Reading a nanobody's interface with a tRNA methyltransferase

The starting design is a 115-residue nanobody that sits against helices, loops and strands of its target, tRNA (cytidine(34)-2'-O)-methyltransferase from Alphaproteobacteria. Every structure and every change in binding described here is computed, not measured.

Target sequence: MVGSLIMRIALFQPGIPQNVGACIRLTACFGLGLDVIEPCSFPLNDKSLKRAALDYGSLSHLTRHDSWETFLKAPERVDGRLLLFTTKGATPFHRFSFEPGDTLLFGNESRGAPEEVHAAAHGRIVIPIRPEARSMNLATTAAMALGEALRQTGGFPEAG

Starting design: QVQLQESGGGLVQAGGSLRLSCAVSGITVSTAVLYWYRQAPGKQRELVAIIFKSDSTIYADSAKGRFTISRDNTKNTVYLQMDNLKPEDTAVYYCNATHEPKKYWGQGTQVTVSS

Modelled complex:
């Protein structure tokens, strides 16, 4: 099948509803899939997610996974790589070669990603920032990562 | 030059057992994450089992208690022991290895379980 959602964003146990809402809007704008991996510290029901997304349209591109194990069992894991954005042992994103079907995985805003998540990653990527700078917001990081990945893979929608 | 070659498939009656093997060359199985997937006719390819570098394992619900993934580092081979087979286990079984940053697939081996 051609034209299905190829690239995805995945959020590992996100802790801040506004970041999930921003990623819902981001992935919808580019026709991409979004995975949210529980447990989260806030409810992941439709009402809460629409509120966090500022009542942004459809949630049909969002998949909720009850656990890390359930996420790893999902059909999307078959063909696509799983790329973890992390500062630990990572390649700068502008030097990494992205492919169609990659899933861009982001850890919890405070805790990052545990060893089991690192062990399953096909690659580790970092967005370099100045050494004195504080960390970037999760949704901002996802947007920058997606921008570079879509640039490399030709995944931006055609201009209308 | 990485190659994965599955073997051990075939026809078996329900309730029987098979052991699938995946011979790996070009990478060392001890440094890879190893997978078994399967694809039944007209269905999407689905996960069966994972073995991580640490030897921890994950199984699909359909496989738990009946299938066992393992590896033999001296033979550079990964296995899937399948017991108490059912007709719904009929599929092409594929091994897959992840060795950062690449994924490698085998050609697949047919398993057919007759009732």
């Amino acid at each position: 099948m051609v034209g299905s959602l190829i690239m995805r964003i995945a959020l590992f146990q996100p802790g801040i509803p506004q970041n999930v809402g921003a990623c819902i809007r981001l992935t919808a704008c580019f026709g991409l899939g979004l995975d949210v991996i529980e447990p989260c510290s806030f409810p992941l029901n439709d009402k809460s997610l629409k509120r966090a997304a500022l009542d942004y349209g459809s949630l049909s591109h969002l998949t909720r996974h009850d656990s890390w194990e359930t996420f790893l069992k999902a059909p999307e894991r078959v063909d696509g790589r799983l790329l973890l954005f992390t500062t630990k042992g990572a390649t700068p994103f502008h030097r990494f070669s992205f492919e169609p079907g990659d899933t861009l995985l982001f850890g919890n805003e405070s805790r990052g990603a545990p060893e089991e998540v690192h062990a399953a990653a096909h690659g580790r990527i970092v967005i370099p920032i100045r050494p004195e700078a504080r960390s970037m917001n999760l949704a901002t990081t996802a947007a920058m990562a997606l921008g570079e990945a879509l640039r490399q893979t030709g995944g931006f929608p055609e201009a209308g | 030059q990485v190659q994965l070659q599955e073997s051990g498939g075939g026809l078996v009656q329900a309730g029987g057992s098979l052991r699938l093997s995946c011979a790996v060359s070009g990478i060392t199985v001890s440094t890879a994450v190893l997978y078994w997937y399967r694809q039944a006719p007209g269905k999407q390819r689905e996960l069966v089992a994972i073995i991580f570098k640490s030897d921890s394992t994950i199984y699909a619900d359909s496989a738990k208690g009946r299938f066992t993934i393992s590896r033999d580092n001296t033979k550079n081979t990964v296995y899937l022991q399948m017991d108490n087979l059912k007709p719904e286990d009929t599929a092409v079984y594929y091994c897959n290895a992840t060795h950062e940053p690449k994924k490698y697939w085998g050609q697949g081996t047919q398993v057919t379980v007759s009732s």

Residues are numbered sequentially along each chain, not by an antibody scheme. The binder's framework residues Tyr37, Arg45 and Trp105 gather around the target's helical Val78, while its Leu47, Tyr59 and Asp61 meet the target's Lys73. CDR2 rests against helical residues, and CDR3 reaches the target's His122 and the strand that follows. Each round changes the working design, meaning the best so far.

Round 1 swaps Val33 to Leu in CDR1, where the valine only grazes the target's Ala119. Should we expect the binder to improve?

Result: Yes, a large improvement is expected. Leu33 rests against the target's Ala120, although the binder's Thr98 loses its hydrogen bond to the target's His122. The longer hydrophobic side chain probably reaches a helix surface that valine could not. Leu33 joins the working design.

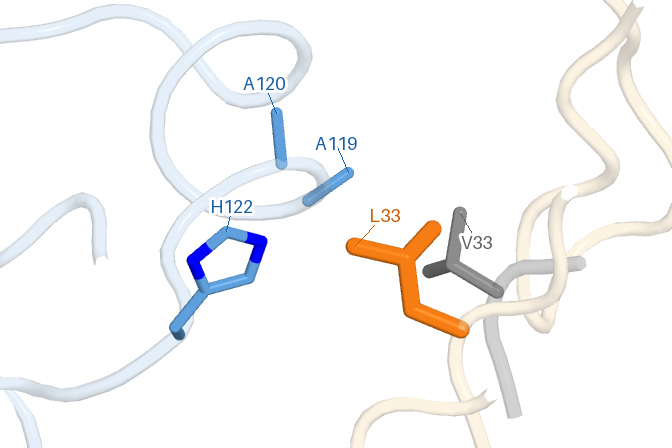
Val33 to Leu, with the old side chain gray, the new one orange and the target's Ala119, Ala120 and His122 blue. In every panel, a dashed line is a polar contact in that particular model; the description keeps to bonds found in a majority of the models.

Round 2 swaps Leu33 to Pro and Tyr35 to Gly, both in CDR1. The leucine touches the target's Ala120, and the tyrosine hydrogen bonds to its His122. What verdict would you give this pair?

Result: Unfavourable; predicted binding falls sharply. The variant cannot be placed reliably on the target. Proline constrains the backbone and glycine removes a side chain, so either could be responsible.

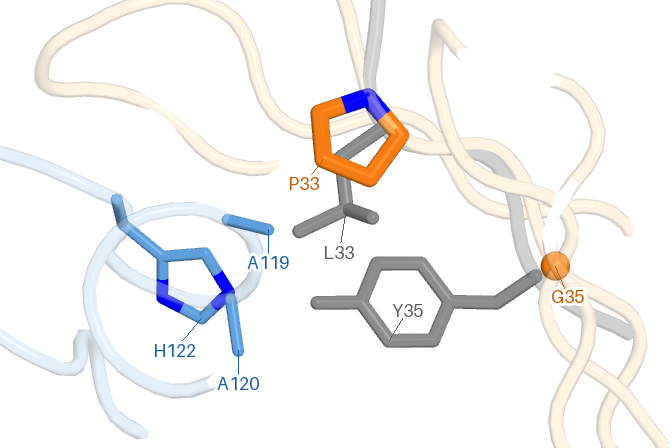
Leu33 to Pro and Tyr35 to Gly, overlaid on the earlier pose beside the target's Ala119, Ala120 and His122.

Round 3 swaps Glu100 to Val in CDR3. The glutamate lies against the target's His122 and Gly123, hydrogen bonds to the backbone of Arg124 and forms a salt bridge with that arginine. Would you expect this to help the binder engage?

Result: No, it should hinder engagement greatly. No dependable binding arrangement emerges, probably because valine's short, nonpolar side chain can supply neither the hydrogen bond nor the charge.

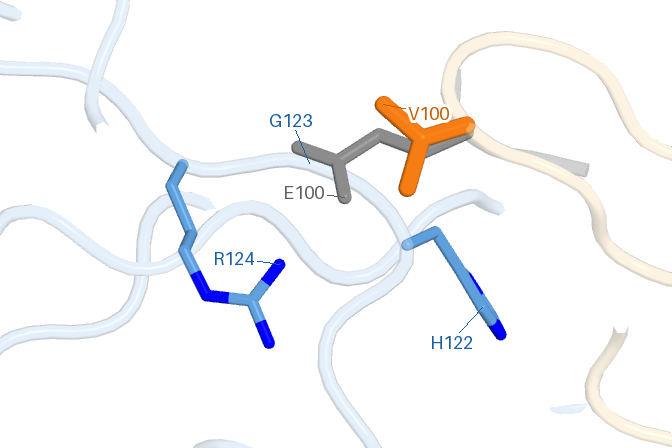
Glu100 to Val, overlaid on the earlier pose near the target's His122, Gly123 and Arg124.

Round 4 swaps Tyr35 to Phe and Lys103 to Pro. Tyr35 hydrogen bonds to the target's His122. Lys103, in CDR3, hydrogen bonds to the target's backbone at Arg77, Val78 and Gly80 and leans on Arg81 and His122. Does this variant bind less or more avidly than the working design?

Result: Far less avidly, by prediction. Its position on the target is uncertain. Both swaps remove hydrogen-bonding groups, and their effects cannot be separated.

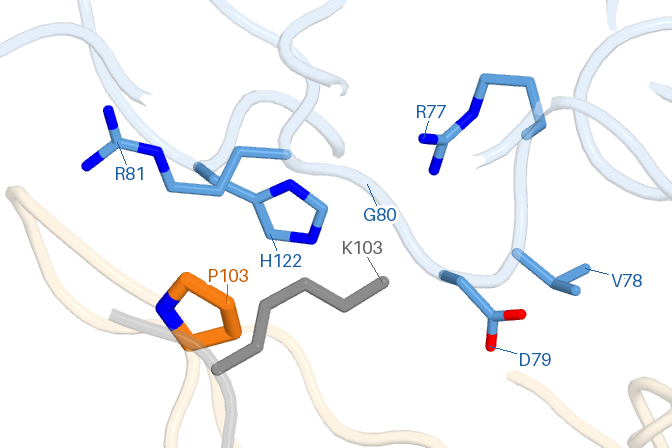
Lys103 to Pro, with the target's Arg77 through Arg81 and His122.

Round 5 swaps Phe52 to Trp in CDR2, where the phenyl ring covers the target's Ala119 and Ala120. Is the binder improved?

Result: It appears not; predicted binding worsens greatly. The modelling finds no convincing fit. Small alanines let a ring lie close to the helix, and the bulkier indole may not fit the same space.

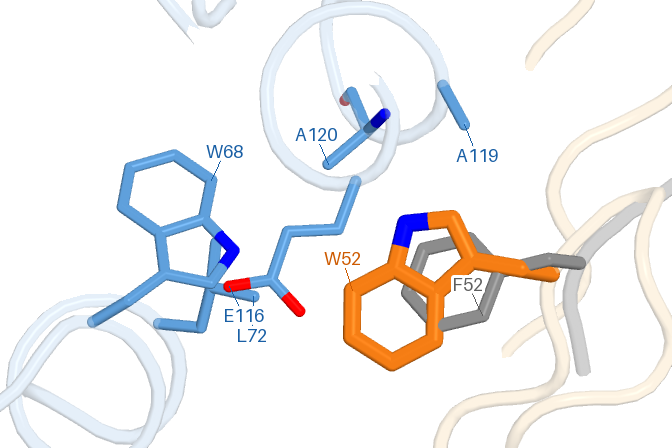
Phe52 to Trp, with the target's Trp68, Leu72, Glu116, Ala119 and Ala120.

Round 6 swaps Tyr35 to Gln alone, at the CDR1 position that hydrogen bonds to the target's His122. How would you evaluate the effect on affinity?

Result: Predicted affinity decreases steeply, and the complex is poorly defined. Glutamine can form hydrogen bonds, but it probably lacks the reach and rigid bulk that position tyrosine's hydroxyl.

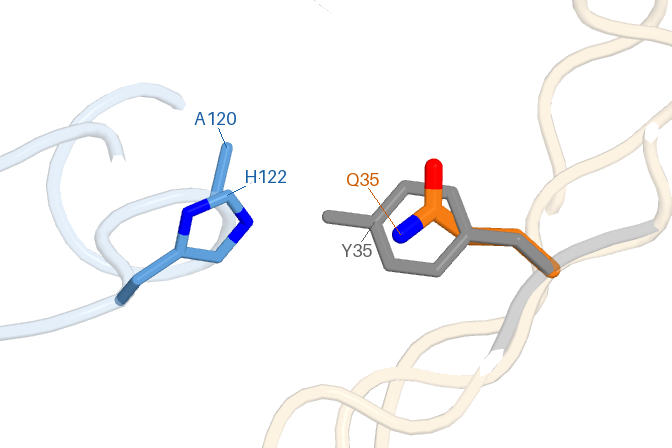
Tyr35 to Gln, overlaid on the earlier pose beside the target's Ala120 and His122.

Round 7 swaps Glu100 to Gly, at the CDR3 position that touches the target's His122 and Gly123 and pairs with Arg124. Should we expect an improvement?

Result: No, expect a large decline. As with valine, no trustworthy complex emerges. Glycine has no bulk to cause a clash, so the loss of glutamate's interactions is the likely common cause.

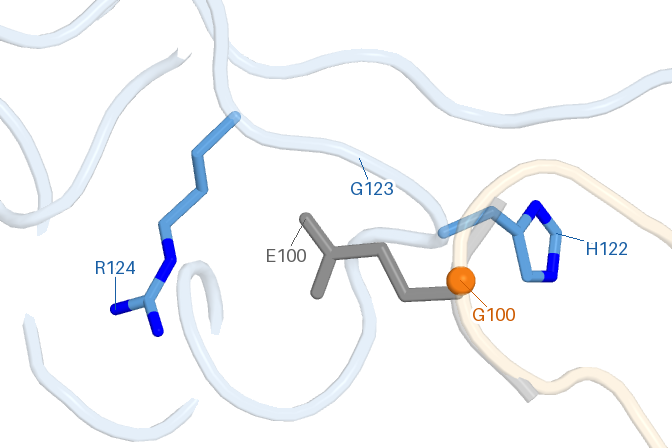
Glu100 to Gly, with the target's His122, Gly123 and Arg124.

Round 8 swaps Pro101 to Thr in CDR3. The proline's backbone hydrogen bonds to the target's Arg81, and the residue nestles against the target's Phe96. What is your verdict?

Result: Unfavourable; computed binding drops a long way. Thr101 keeps those contacts, but the neighbouring Glu100 loses its packing against the target's His122 and Gly123 and its hydrogen bond to the Arg124 backbone. Proline's rigidity probably holds the loop so that Glu100 lands in place.

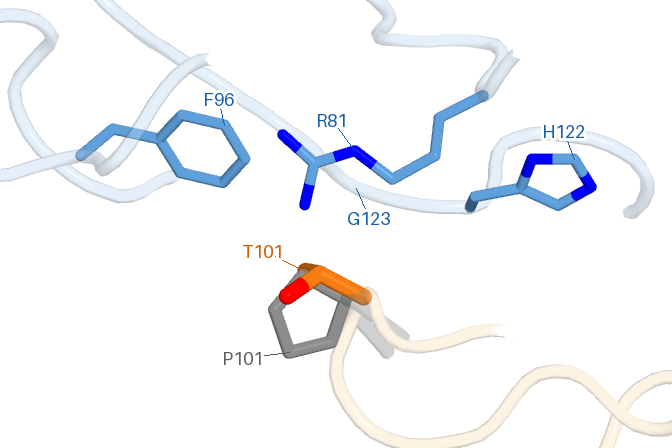
Pro101 to Thr, with the target's Arg81, Phe96, His122 and Gly123.

Round 9 swaps Phe52 to Trp and Ile58 to Arg, both in CDR2. Phe52 covers the target's Ala119 and Ala120, and Ile58 touches its Glu69. Would you expect the pair to help?

Result: No, it should hinder engagement severely. The binder has no clear placement. Arginine could in principle pair with Glu69, but Trp52 already fares badly alone, so we learn little about Arg58 itself.

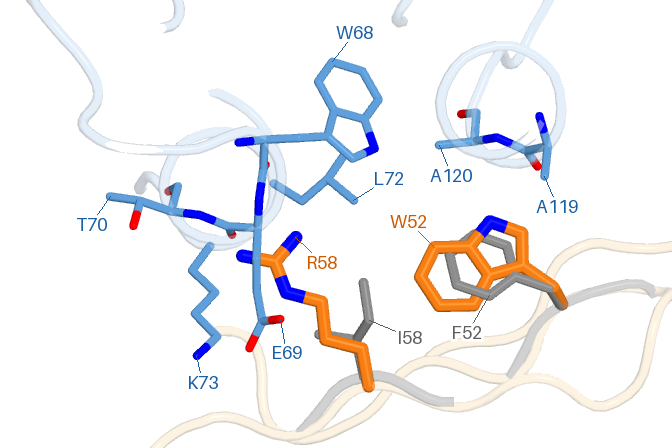
Phe52 to Trp and Ile58 to Arg, overlaid on the earlier pose near the target's Glu69, Lys73, Ala119 and Ala120.

Round 10 swaps Ile50 to Ala in CDR2. In the working design, this isoleucine just brushes the target's Leu72. Does the variant bind less or more avidly?

Result: Much less avidly, in the prediction, with no reliable docking. So light a contact does not explain the loss; Ile50 may support the binder side chains around it.

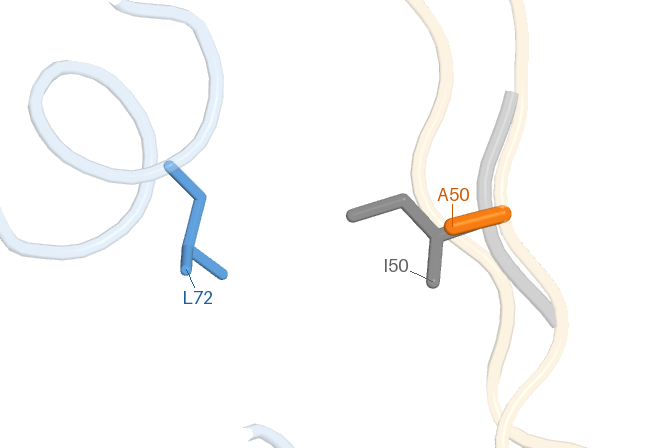
Ile50 to Ala, overlaid on the earlier pose beside the target's Leu72.

Round 11 swaps Tyr35 to Leu and Tyr59 to Asp. Tyr35 hydrogen bonds to the target's His122, while the backbone of Tyr59, in CDR2, hydrogen bonds to the target's Lys73. Is the binder improved?

Result: It appears not; modelled binding is far worse, and how the chains meet is unresolved. Leucine cannot replace tyrosine's hydrogen bond, which fits the other swaps at position 35, but Asp59 may also contribute.

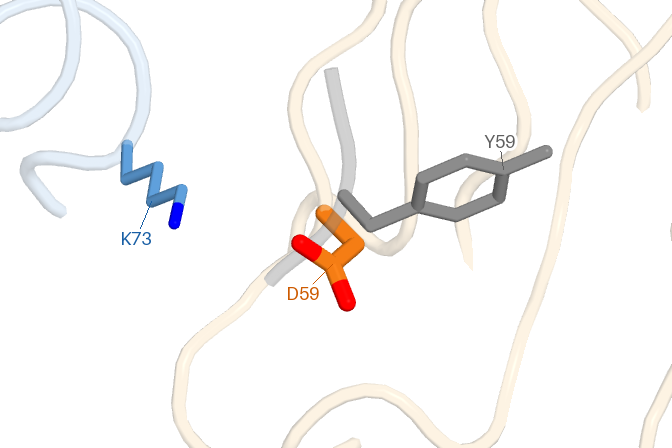
Tyr59 to Asp, with the target's Lys73.

Round 12 swaps Thr98 to Gly in CDR3, where the threonine presses against the target's His122. How would you evaluate the effect on affinity?

Result: Predicted affinity increases greatly. Gly98 hardly meets His122, so new contacts do not explain the gain. Threonine's hydrogen bond disappeared in round 1, and removing the side chain may relieve crowding or let the loop settle. Gly98 is carried forward alongside Leu33.

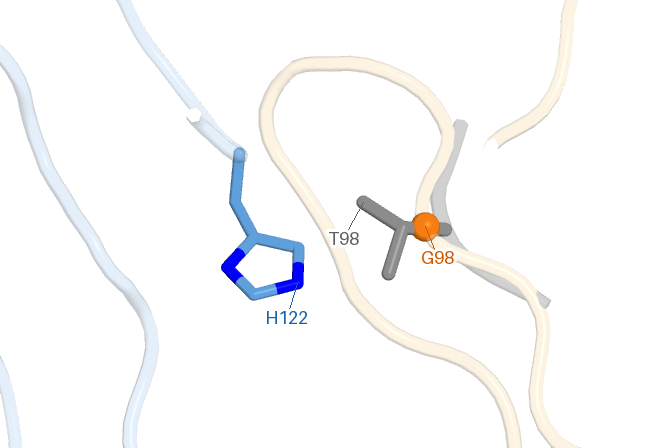
Thr98 to Gly, with the target's His122.

Round 13 swaps Lys103 to Asn. The lysine hydrogen bonds to the target's backbone at Arg77, Val78 and Gly80 and lies along Arg81 and His122. Should we expect an improvement?

Result: No, expect a steep decline. The modelling cannot settle on a complex. Backbone carbonyls at the end of a helix welcome a positive charge, and asparagine is neutral and probably too short to reach them.

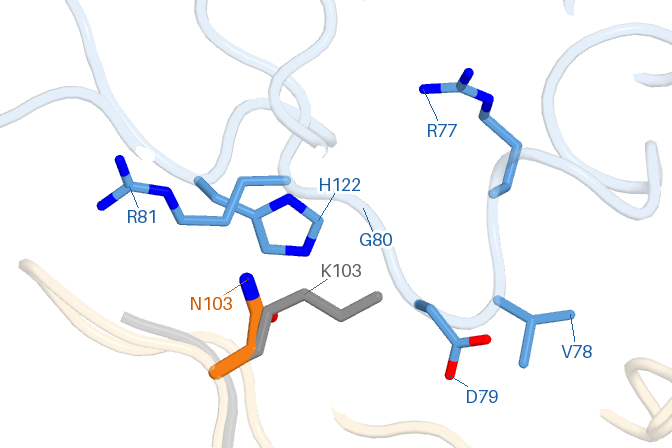
Lys103 to Asn, overlaid on the earlier pose near the target's Arg77 through Arg81 and His122.

Round 14 swaps Glu100 to Gln. The glutamate rests on the target's His122 and Gly123 and holds Arg124 through a salt bridge and a hydrogen bond to its backbone. What verdict would you give?

Result: Unfavourable; predicted binding goes down. Gln100 keeps the packing but loses both links to Arg124. The decline is milder than valine or glycine caused in the previous working design, suggesting that shape and negative charge each contribute.

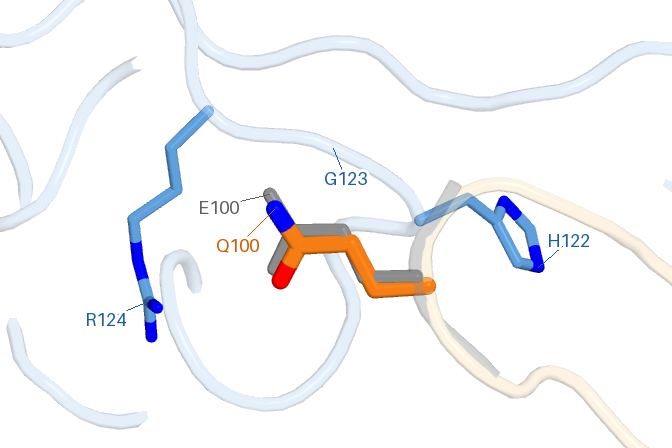
Glu100 to Gln, with the target's His122, Gly123 and Arg124.

Round 15 swaps Ile58 to Val and Lys103 to Gly. Ile58 touches the target's Glu69, and Lys103 bonds to the target's backbone at Arg77, Val78 and Gly80. Would you expect this to help engagement?

Result: No, it should hinder engagement greatly. No credible placement is found. Losing the lysine is the likelier cause, given round 13, although the smaller Val58 is not tested separately.

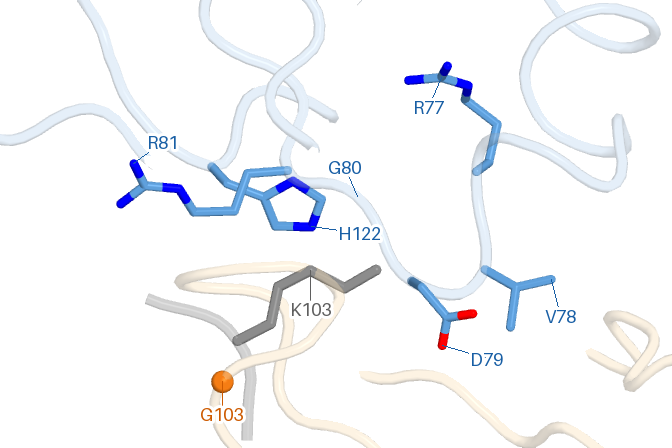
Lys103 to Gly, overlaid on the earlier pose near the target's Arg77 through Arg81 and His122.

Round 16 swaps Lys53 to Leu and Lys103 to Arg. Lys53, in CDR2, has no consistent contact with the target, while Lys103 bonds to its backbone at Arg77, Val78 and Gly80 and flanks Arg81 and His122. Does the variant bind less or more avidly?

Result: More avidly, by prediction. Arg103 keeps the lysine's contacts, Leu53 still has no lasting partner, and the binder's Ile58 now also touches the target's Lys73. Arginine's broad, charged tip plausibly suits the carbonyls, but neither swap can be credited alone. Both are kept.

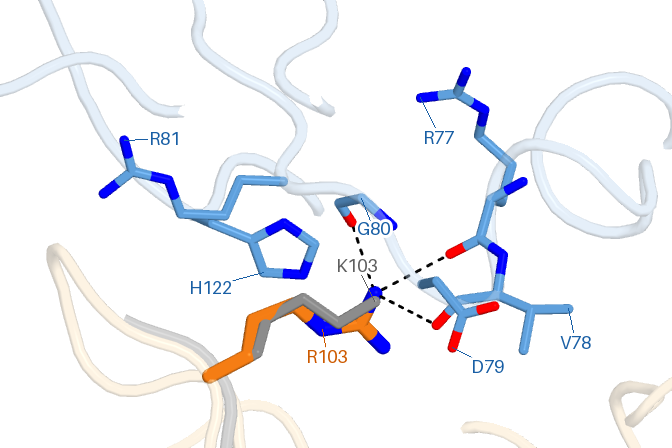
Lys103 to Arg, with the target's Arg77 through Arg81 and His122.

The best design overall therefore carries Val33 to Leu, Lys53 to Leu, Thr98 to Gly and Lys103 to Arg. It is predicted to bind far better than the start, with a confidently modelled interface.

Final design: QVQLQESGGGLVQAGGSLRLSCAVSGITVSTALLYWYRQAPGKQRELVAIIFLSDSTIYADSAKGRFTISRDNTKNTVYLQMDNLKPEDTAVYYCNAGHEPKRYWGQGTQVTVSS

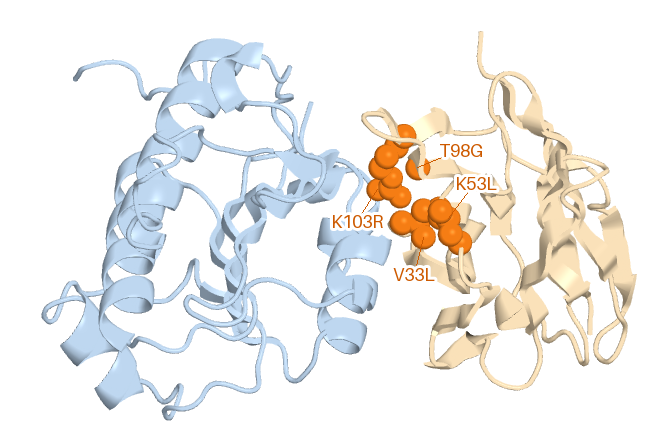
The final complex, with the target pale blue, the binder pale orange and side chains that differ from the start as orange spheres.

The predictions favour a binder with fitted hydrophobic side chains on the target's helices: Leu33 and Phe52 over Ala119 and Ala120, with Ile50 retained near Leu72. Around the target's His122, they favour the hydrogen bond from Tyr35 and a glycine at binder position 98. CDR3 does best with a negative Glu100 facing the target's Arg124, a rigid Pro101 beside it, and a long, positive side chain at 103 reaching the target's backbone at Arg77, Val78 and Gly80. The framework contacts with the target's Val78 and Lys73 remain in the final design, though no swap tests them.

The predictions disfavour enlarging binder position 52 to tryptophan, trimming 50 to alanine, replacing Tyr35 or Pro101, neutralising 100, and putting a short, uncharged residue at 103.